# A minibinder against a Pseudovibrio N-acetyltransferase domain

The target is an N-acetyltransferase domain-containing protein from Pseudovibrio, possibly a single domain of it: MSMSVPIDRKATEADLPVLLALEERYMAELEPQHYEHWKKAEAANLRRLTDHLPQTHVVELGEQVVGYCNWGLVRDEPTLLTLYVLQDFRRYGLAARLLELAEEQVTRAGFNRCCFAPVSTHPARVFLERGGYKLVRDDGERLHLLKTW

The starting binder has 69 residues: MPLSEAEEEEVEEEFKEKAEIMFEGGGDVDDVKSYFLYYFSRFYSLNSKDAEEFLEEHREFLEEFRRRQ

In silico complex, binder last:
């Protein structure tokens, strides 16, 4: 296990391969029912990851990218799209670092709120609730959360 | 929640662009439909009814690609 200090940074185009690999891990763990369809759509997935690069941060431990968060405007609302940290690295506060960076960027973009619709089994669910994300709708698959500041 | 007119135009443009990418990559109509049911749920907050209605409205666009493949 790396004992390095985490490095938070904006993603670049060079990160696209590792972002796709992290998204594959996310899909296999948290959305396995959609994994096969997601996997067949690699070019579309890469295009989507590329489109959101300006709103994407990664966290590194020991020169390994171990997590990322991206956001975008969904129906004109700032919305977290993915917040994911590899399972072996989840006890180091890395999700909190990524969330803070995303929220800072949302604020600089002129908003005072952020949406997120994680699956109910998302490992950061309790953390998100403690961070001020409140349930506004449960659609049976995803919990639609909103934080306002 | 249903799409507004402005949202529908934006979503249609996005849908057609990504569907063409998937067809060029060898995906068939069923692959595209299944992917976009997931995509609309995750990235546009559409329930399955609204997503299915959208896909049905664009059935002829999708079938045009089926005939070309």
């Amino acid at each position: 296990m790396s004992m390095s200090v985490p490095i938070d940074r904006k993603a670049t185009e060079a990160d696209l391969p590792v972002l796709l690999a992290l998204e594959e891990r996310y899909m296999a763990e948290l959305e396995p029912q959609h994994y096969e369809h997601w996997k067949k759509a690699e070019a579309a997935n890469l295009r989507r990851l590329t489109d959101h690069l300006p709103q994407t941060h990664v966290v590194e431990l020991g020169e390994q990218v171990v997590g990322y968060c991206n956001w975008g405007l969904v129906r004109d609302e700032p919305t977290l799209l993915t917040l994911y940290v590899l399972q072996d690295f989840r006890r180091y506060g890395l999700a909190a670092r990524l969330l803070e960076l995303a929220e800072e960027q949302v604020t600089r973009a002129g908003f005072n709120r952020c949406c997120f619709a994680p699956v109910s089994t998302h490992p950061a669910r309790v953390f998100l609730e403690r961070g001020g994300y409140k349930l506004v709708r449960d659609d049976g698959e995803r919990l639609h959360l909103l934080k306002t500041w | 929640m249903p799409l507004s007119e402005a949202e529908e135009e934006e979503v249609e443009e996005e849908f057609k662009e990504k569907a063409e990418i998937m067809f060029e990559g060898g995906g068939d109509v069923d692959d595209v439909k299944s992917y976009f049911l997931y995509y609309f749920s995750r990235f546009y907050s559409l329930n399955s009814k609204d997503a299915e209605e959208f896909l049905e409205e664009h059935r002829e666009f999708l079938e045009e690609f089926r005939r070309r493949q």

The target site combines a helical stretch from Tyr26 to Asp51, strand residues such as Leu81 and Thr82, and loops bearing Arg75 and Arg142. The binder meets it with two helices and its amino terminus. All structures and effects on binding here come from computation, not experiment. Each variant is compared with the template, the best design so far.

## Helix 2 and the following loop

Serine 45 to alanine, computed against the starting template, is flat for binding. Binder Ser45 only grazes target Val74, Arg75, Arg137 and His144, and alanine is similarly peripheral. The salt bridge from binder Lys18 to target Asp51 disappears at no evident cost. The template stays.

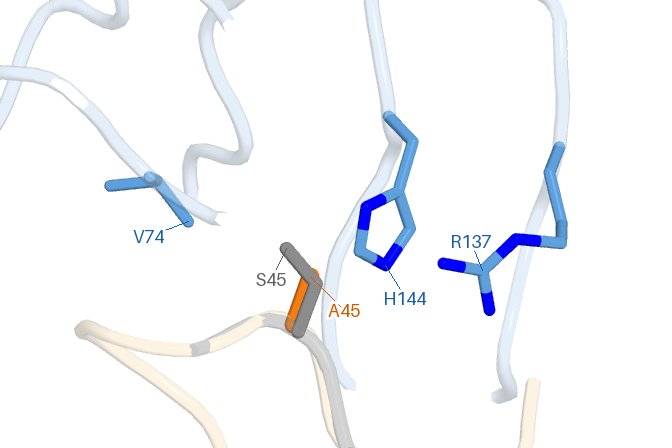
Serine 45 to alanine near target Val74, Arg137 and His144, with the old side chain gray, the new one orange and target residues blue. The close-ups each come from a single predicted structure, whose polar contacts are dashed; only those that persist from model to model count as bonds in the text.

The tyrosine 38 to tryptophan variant gives a predicted affinity gain. Both rings rest against target Met27, His34 and Trp38, but tryptophan adds a hydrogen bond to target Glu31. Its broader ring and NH donor probably suit this largely aromatic patch with an acidic edge. Nearby, binder Tyr35 shifts from target Ala44 to target Trp38. This variant becomes the template.

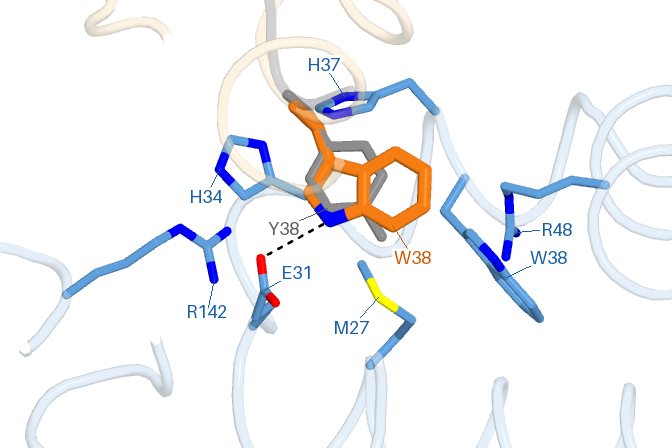
Tyrosine 38 to tryptophan among target Met27, Glu31, His34 and Trp38.

## Helix 1 and the target's arginines

With glutamate 7 to leucine and lysine 18 to histidine, interaction with the target is predicted to be disfavoured. Leucine still lies against target Arg75 but cannot form the glutamate's salt bridge, and binder Pro2 loses its backbone hydrogen bond there. The shorter histidine gives up the lysine's contacts with target Ala44, Arg47, Arg48 and Asp51. Either substitution could be responsible, and neither is kept.

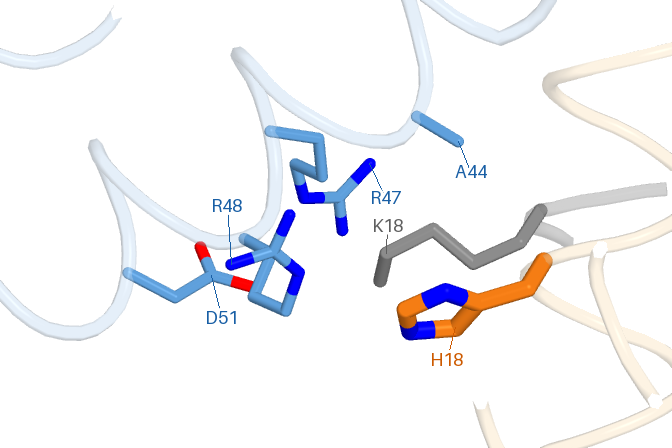
Lysine 18 to histidine beside target Ala44, Arg47, Arg48 and Asp51.

Computed against the template, glutamate 7 to aspartate with tyrosine 39 to lysine is strongly negative for binding. No reliable pose emerges, so only the old contacts offer clues. Aspartate keeps the charge but may be too short for target Arg75, while lysine puts a positive charge where the tyrosine ring lay against target Arg48. Both are dropped.

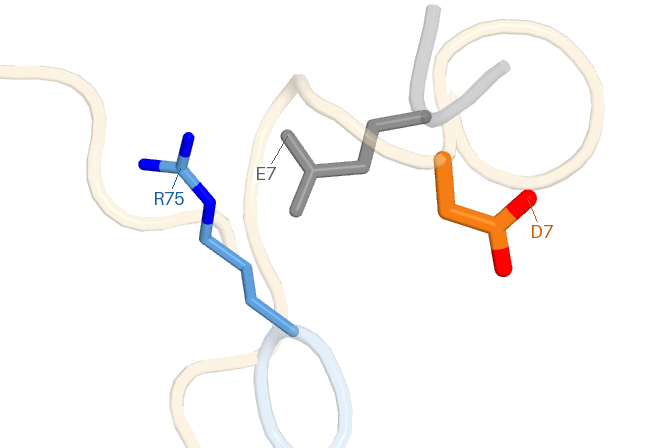
Glutamate 7 to aspartate near target Arg75, with the variant laid onto the template's pose.

The glutamate 7 to tyrosine variant shows a predicted affinity loss. The ring touches target Arg75, but the salt bridge goes, along with the backbone hydrogen bonds from binder Met1 and Pro2 to that arginine. This single substitution suggests that packing cannot replace the charge pair, which may also steady the binder's amino terminus. Glu7 stays.

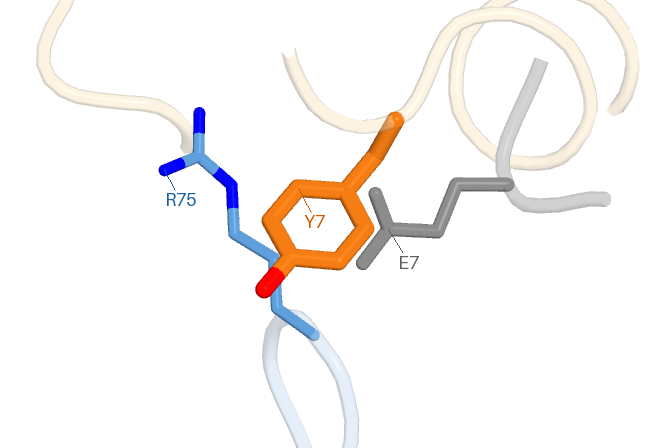
Glutamate 7 to tyrosine beside target Arg75.

## The central face of the helices

Under tryptophan 38 to glutamine and arginine 42 to phenylalanine, the modelled interaction is strongly disfavoured. The complex has no dependable pose. In the template, binder Arg42 forms a salt bridge with target Glu31 and hydrogen bonds to target Thr82 and the Leu81 backbone, none of which a phenylalanine side chain can supply. Glutamine also removes the large ring at 38. The pair is discarded.

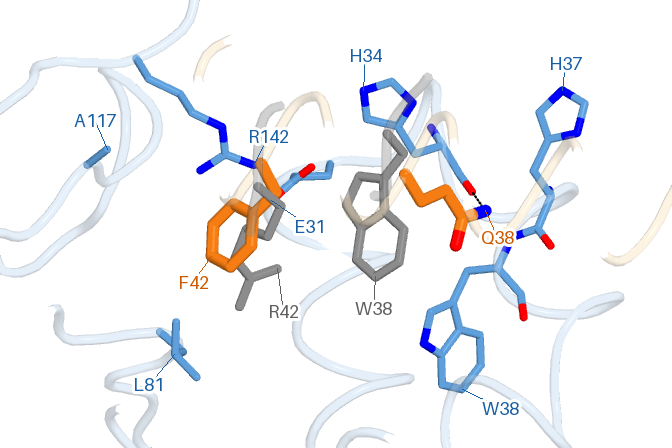
Arginine 42 to phenylalanine and tryptophan 38 to glutamine, with target Glu31, His34, Trp38, Leu81 and Arg142.

Isoleucine 21 to leucine with serine 34 to glutamate computes as positive for binding. Leucine retains target Ala43 and Arg47 but leaves Ala44, and glutamate lies against target His37 as serine did. With no new interaction, the contacts do not explain the gain. Both residues favour helices more than those they replace, which might help. Both enter the template.

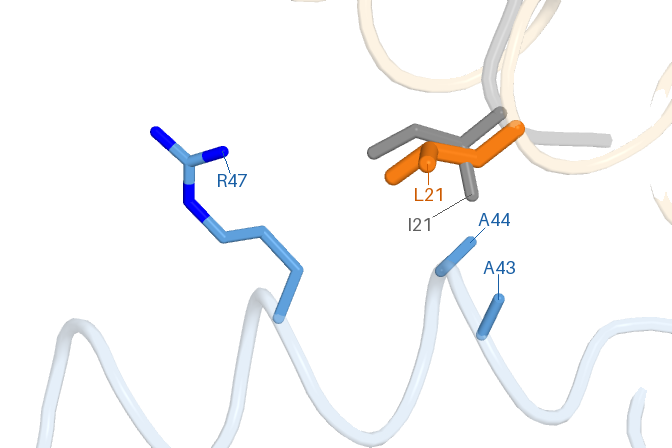
Isoleucine 21 to leucine against target Ala43, Ala44 and Arg47.

The variant combining tryptophan 38 to leucine and arginine 42 to methionine gives a large predicted affinity loss. Leucine reaches only target His34, giving up Met27, Trp38 and the bond to Glu31. Methionine keeps only the packing against target Arg142, and the arginine's polar network vanishes. Hydrophobic bulk alone seems insufficient here, though the two effects cannot be separated. The template is unchanged.

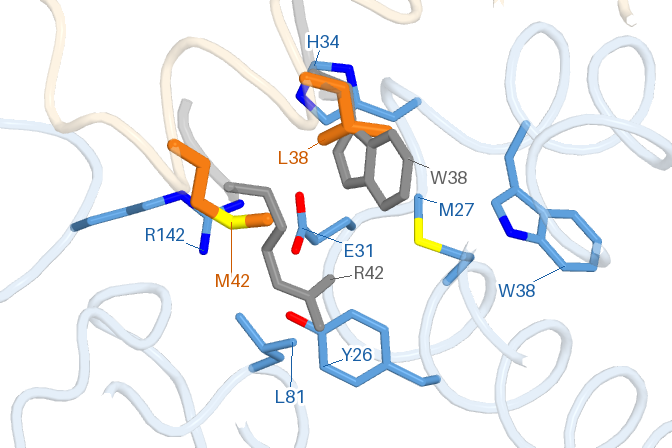
Tryptophan 38 to leucine and arginine 42 to methionine, with target Tyr26, Met27, Glu31, His34, Trp38, Leu81 and Arg142.

With glycine 27 to leucine and arginine 42 to lysine, interaction is expected to be favoured. Glycine had no stable contact, whereas leucine reaches from the binder's loop onto target Lys40 and Ala41. Lysine preserves the bonds to target Glu31, Thr82 and the Leu81 backbone and adds one to Tyr26, while remaining near the like-charged Arg142. The new packing, the compact charged donor or both may account for the gain. Both are carried forward.

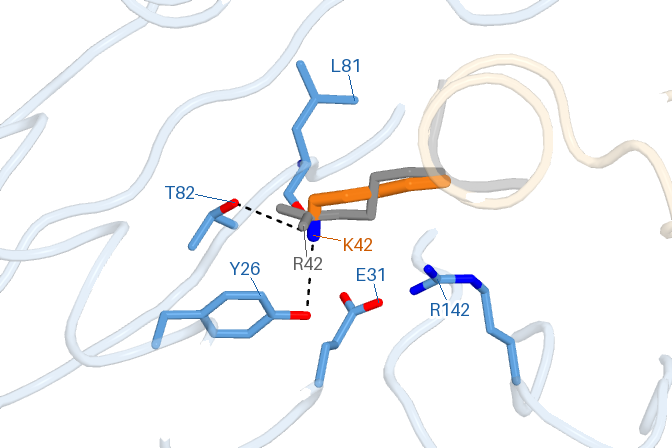
Arginine 42 to lysine among target Tyr26, Glu31, Leu81, Thr82 and Arg142.

## Loops and margins

Computed against this template, leucine 37 to valine with serine 45 to alanine is flat for binding. Valine merely brushes target His34, where leucine had no lasting contact, and position 45 remains marginal. Binder Ser48 gains hydrogen bonds to target Glu141, while binder Lys18 loses target Arg48 and Asp51 and binder Leu21 loses target Arg47. These shifts may cancel. Neither substitution is retained.

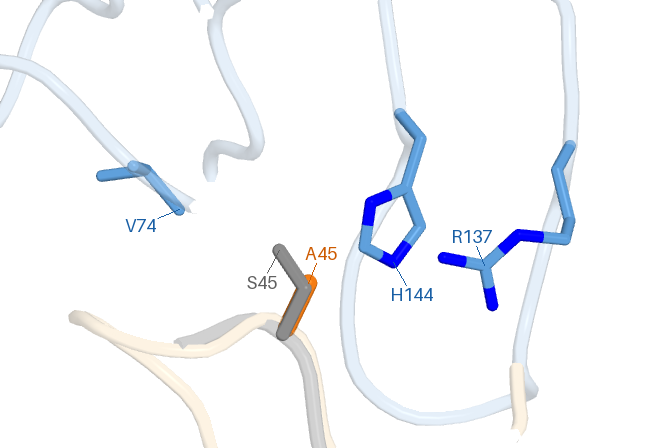
Serine 45 to alanine near target Val74, Arg137 and His144.

The variant pairing glycine 25 to glutamine with serine 45 to alanine shows predicted affinity parity. Unlike glycine, glutamine touches target Ala43 and hydrogen-bonds to the backbone of target Lys40 and Ala43. Alanine again makes only glancing contact. The added bonds bring no clear benefit, perhaps because they replace bonds to water, and the template stands.

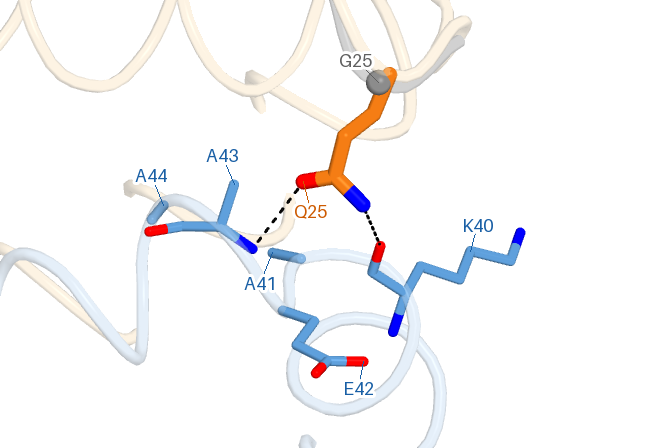
Glycine 25 to glutamine beside target Lys40, Ala43 and Ala44.

Under proline 2 to tryptophan and phenylalanine 43 to tryptophan, the computed interaction is disfavoured. Binder Trp43 meets the same target residues as phenylalanine, Arg48 and Leu81. Binder Trp2 hardly reaches target Arg75, which loses its backbone hydrogen bonds from binder positions 1 and 2 and its salt bridge with binder Glu7. That disruption is a plausible cause, but crowding at 43 is not excluded. Both are set aside.

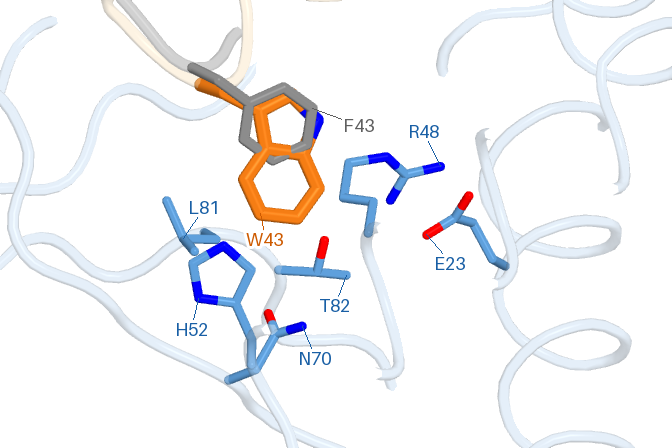
Phenylalanine 43 to tryptophan near target Arg48, Leu81 and Thr82.

Leucine 27 to tyrosine with glutamate 34 to methionine computes as strongly negative for binding. The model finds no trustworthy pose. Tyrosine may be too bulky for leucine's place against target Lys40 and Ala41, or methionine may suit target His37 less well than the polar serine and glutamate. The template keeps Leu27 and Glu34.

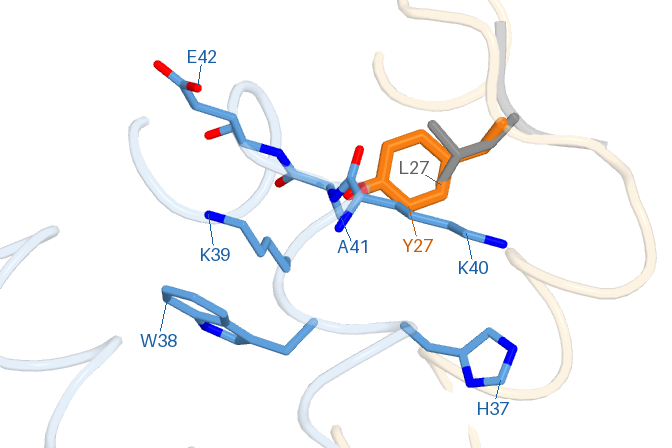
Leucine 27 to tyrosine near target His37, Lys40 and Ala41, with the variant laid onto the template's pose.

## The amino terminus and helix 1

The variant with glutamate 8 to lysine and serine 45 to alanine gives predicted affinity parity. Neither residue at binder position 8 holds a contact with the target, which probably explains why reversing its charge is tolerated. Alanine skims the same target residues as serine. The template stays.

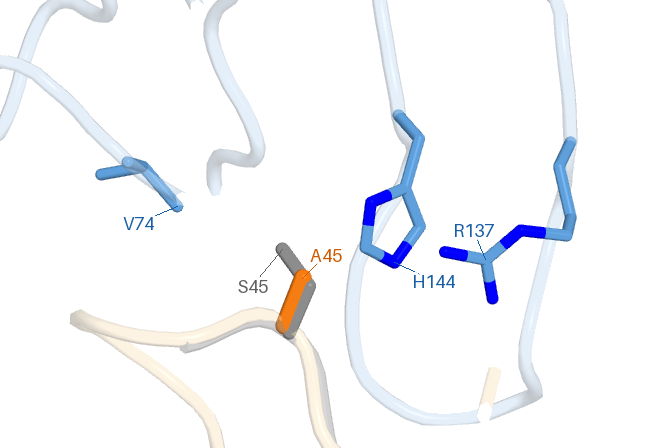
Serine 45 to alanine alongside target Val74, Arg137 and His144.

Under methionine 1 to glutamate, interaction is predicted to be essentially unaffected. Both residues hydrogen-bond to target Arg75 through their backbone, and the new acid forms no salt bridge, so the side chain appears to matter little. Met1 is kept.

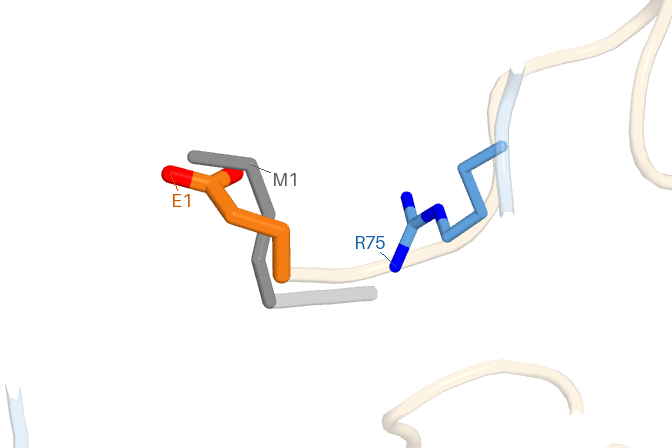
Methionine 1 to glutamate beside target Arg75.

Computed against the template, methionine 1 to valine with leucine 21 to methionine is flat for binding. Valine keeps the backbone bond and adds packing against target Arg75, while methionine adds target Ala44 to Ala43 and Arg47. Possibly offsetting this, binder Lys18 loses target Arg48 and Asp51, and binder Met22 loses target Ala41. Neither substitution is adopted.

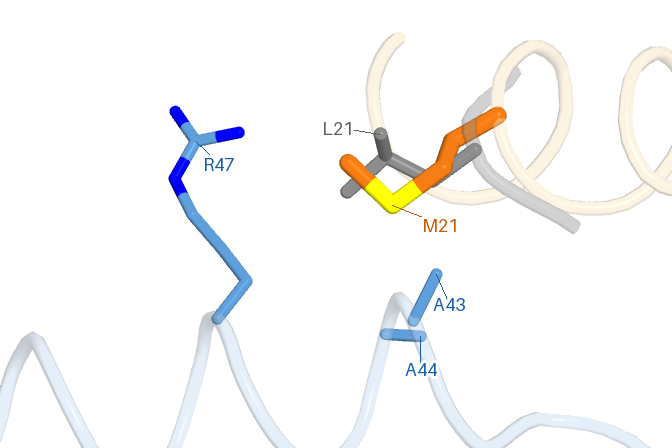
Leucine 21 to methionine against target Ala43, Ala44 and Arg47.

## The whole interface

The best design carries binder Leu21, Leu27, Glu34, Trp38 and Lys42, and is predicted to bind far better than the start, in a confidently modelled pose: MPLSEAEEEEVEEEFKEKAELMFEGGLDVDDVKEYFLWYFSKFYSLNSKDAEEFLEEHREFLEEFRRRQ

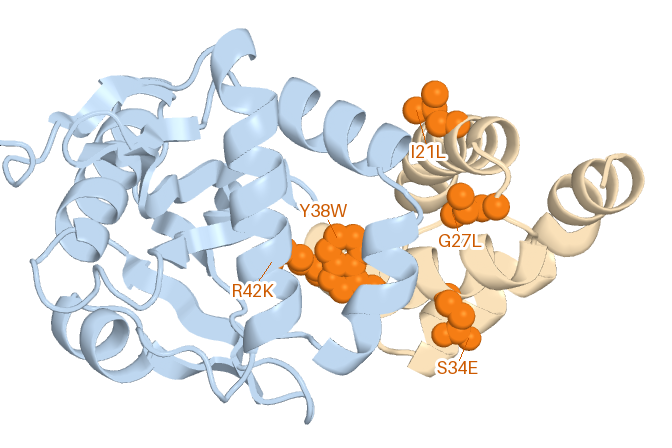
The final complex, with the target pale blue, the binder pale orange and side chains that differ from the start as orange spheres.

The predictions favour tryptophan at binder position 38, covering target Met27, His34 and Trp38 and bonding to Glu31; this is the only gain traced to a single substitution. At 42 they favour a positively charged donor, lysine in the best design, for target Glu31, Thr82 and the Leu81 backbone. At 7 they favour glutamate, paired with target Arg75.

Around these, the favoured design places leucines at binder positions 21 and 27 against the target's Lys40 to Arg47 stretch, glutamate at 34 against target His37, and Tyr39 and Phe43 against target Arg48, though none of these is tested alone. Binder positions 1, 8 and 45 tolerate the changes tried, and the salt bridge from binder Lys18 to target Asp51 appears dispensable.

The predictions argue against removing the acid at binder position 7, or shrinking 38 while making 42 nonpolar. They also warn against the pairings of Asp7 with Lys39, Tyr27 with Met34, and Trp2 with Trp43, and show that extra contacts at the margins need not improve modelled binding.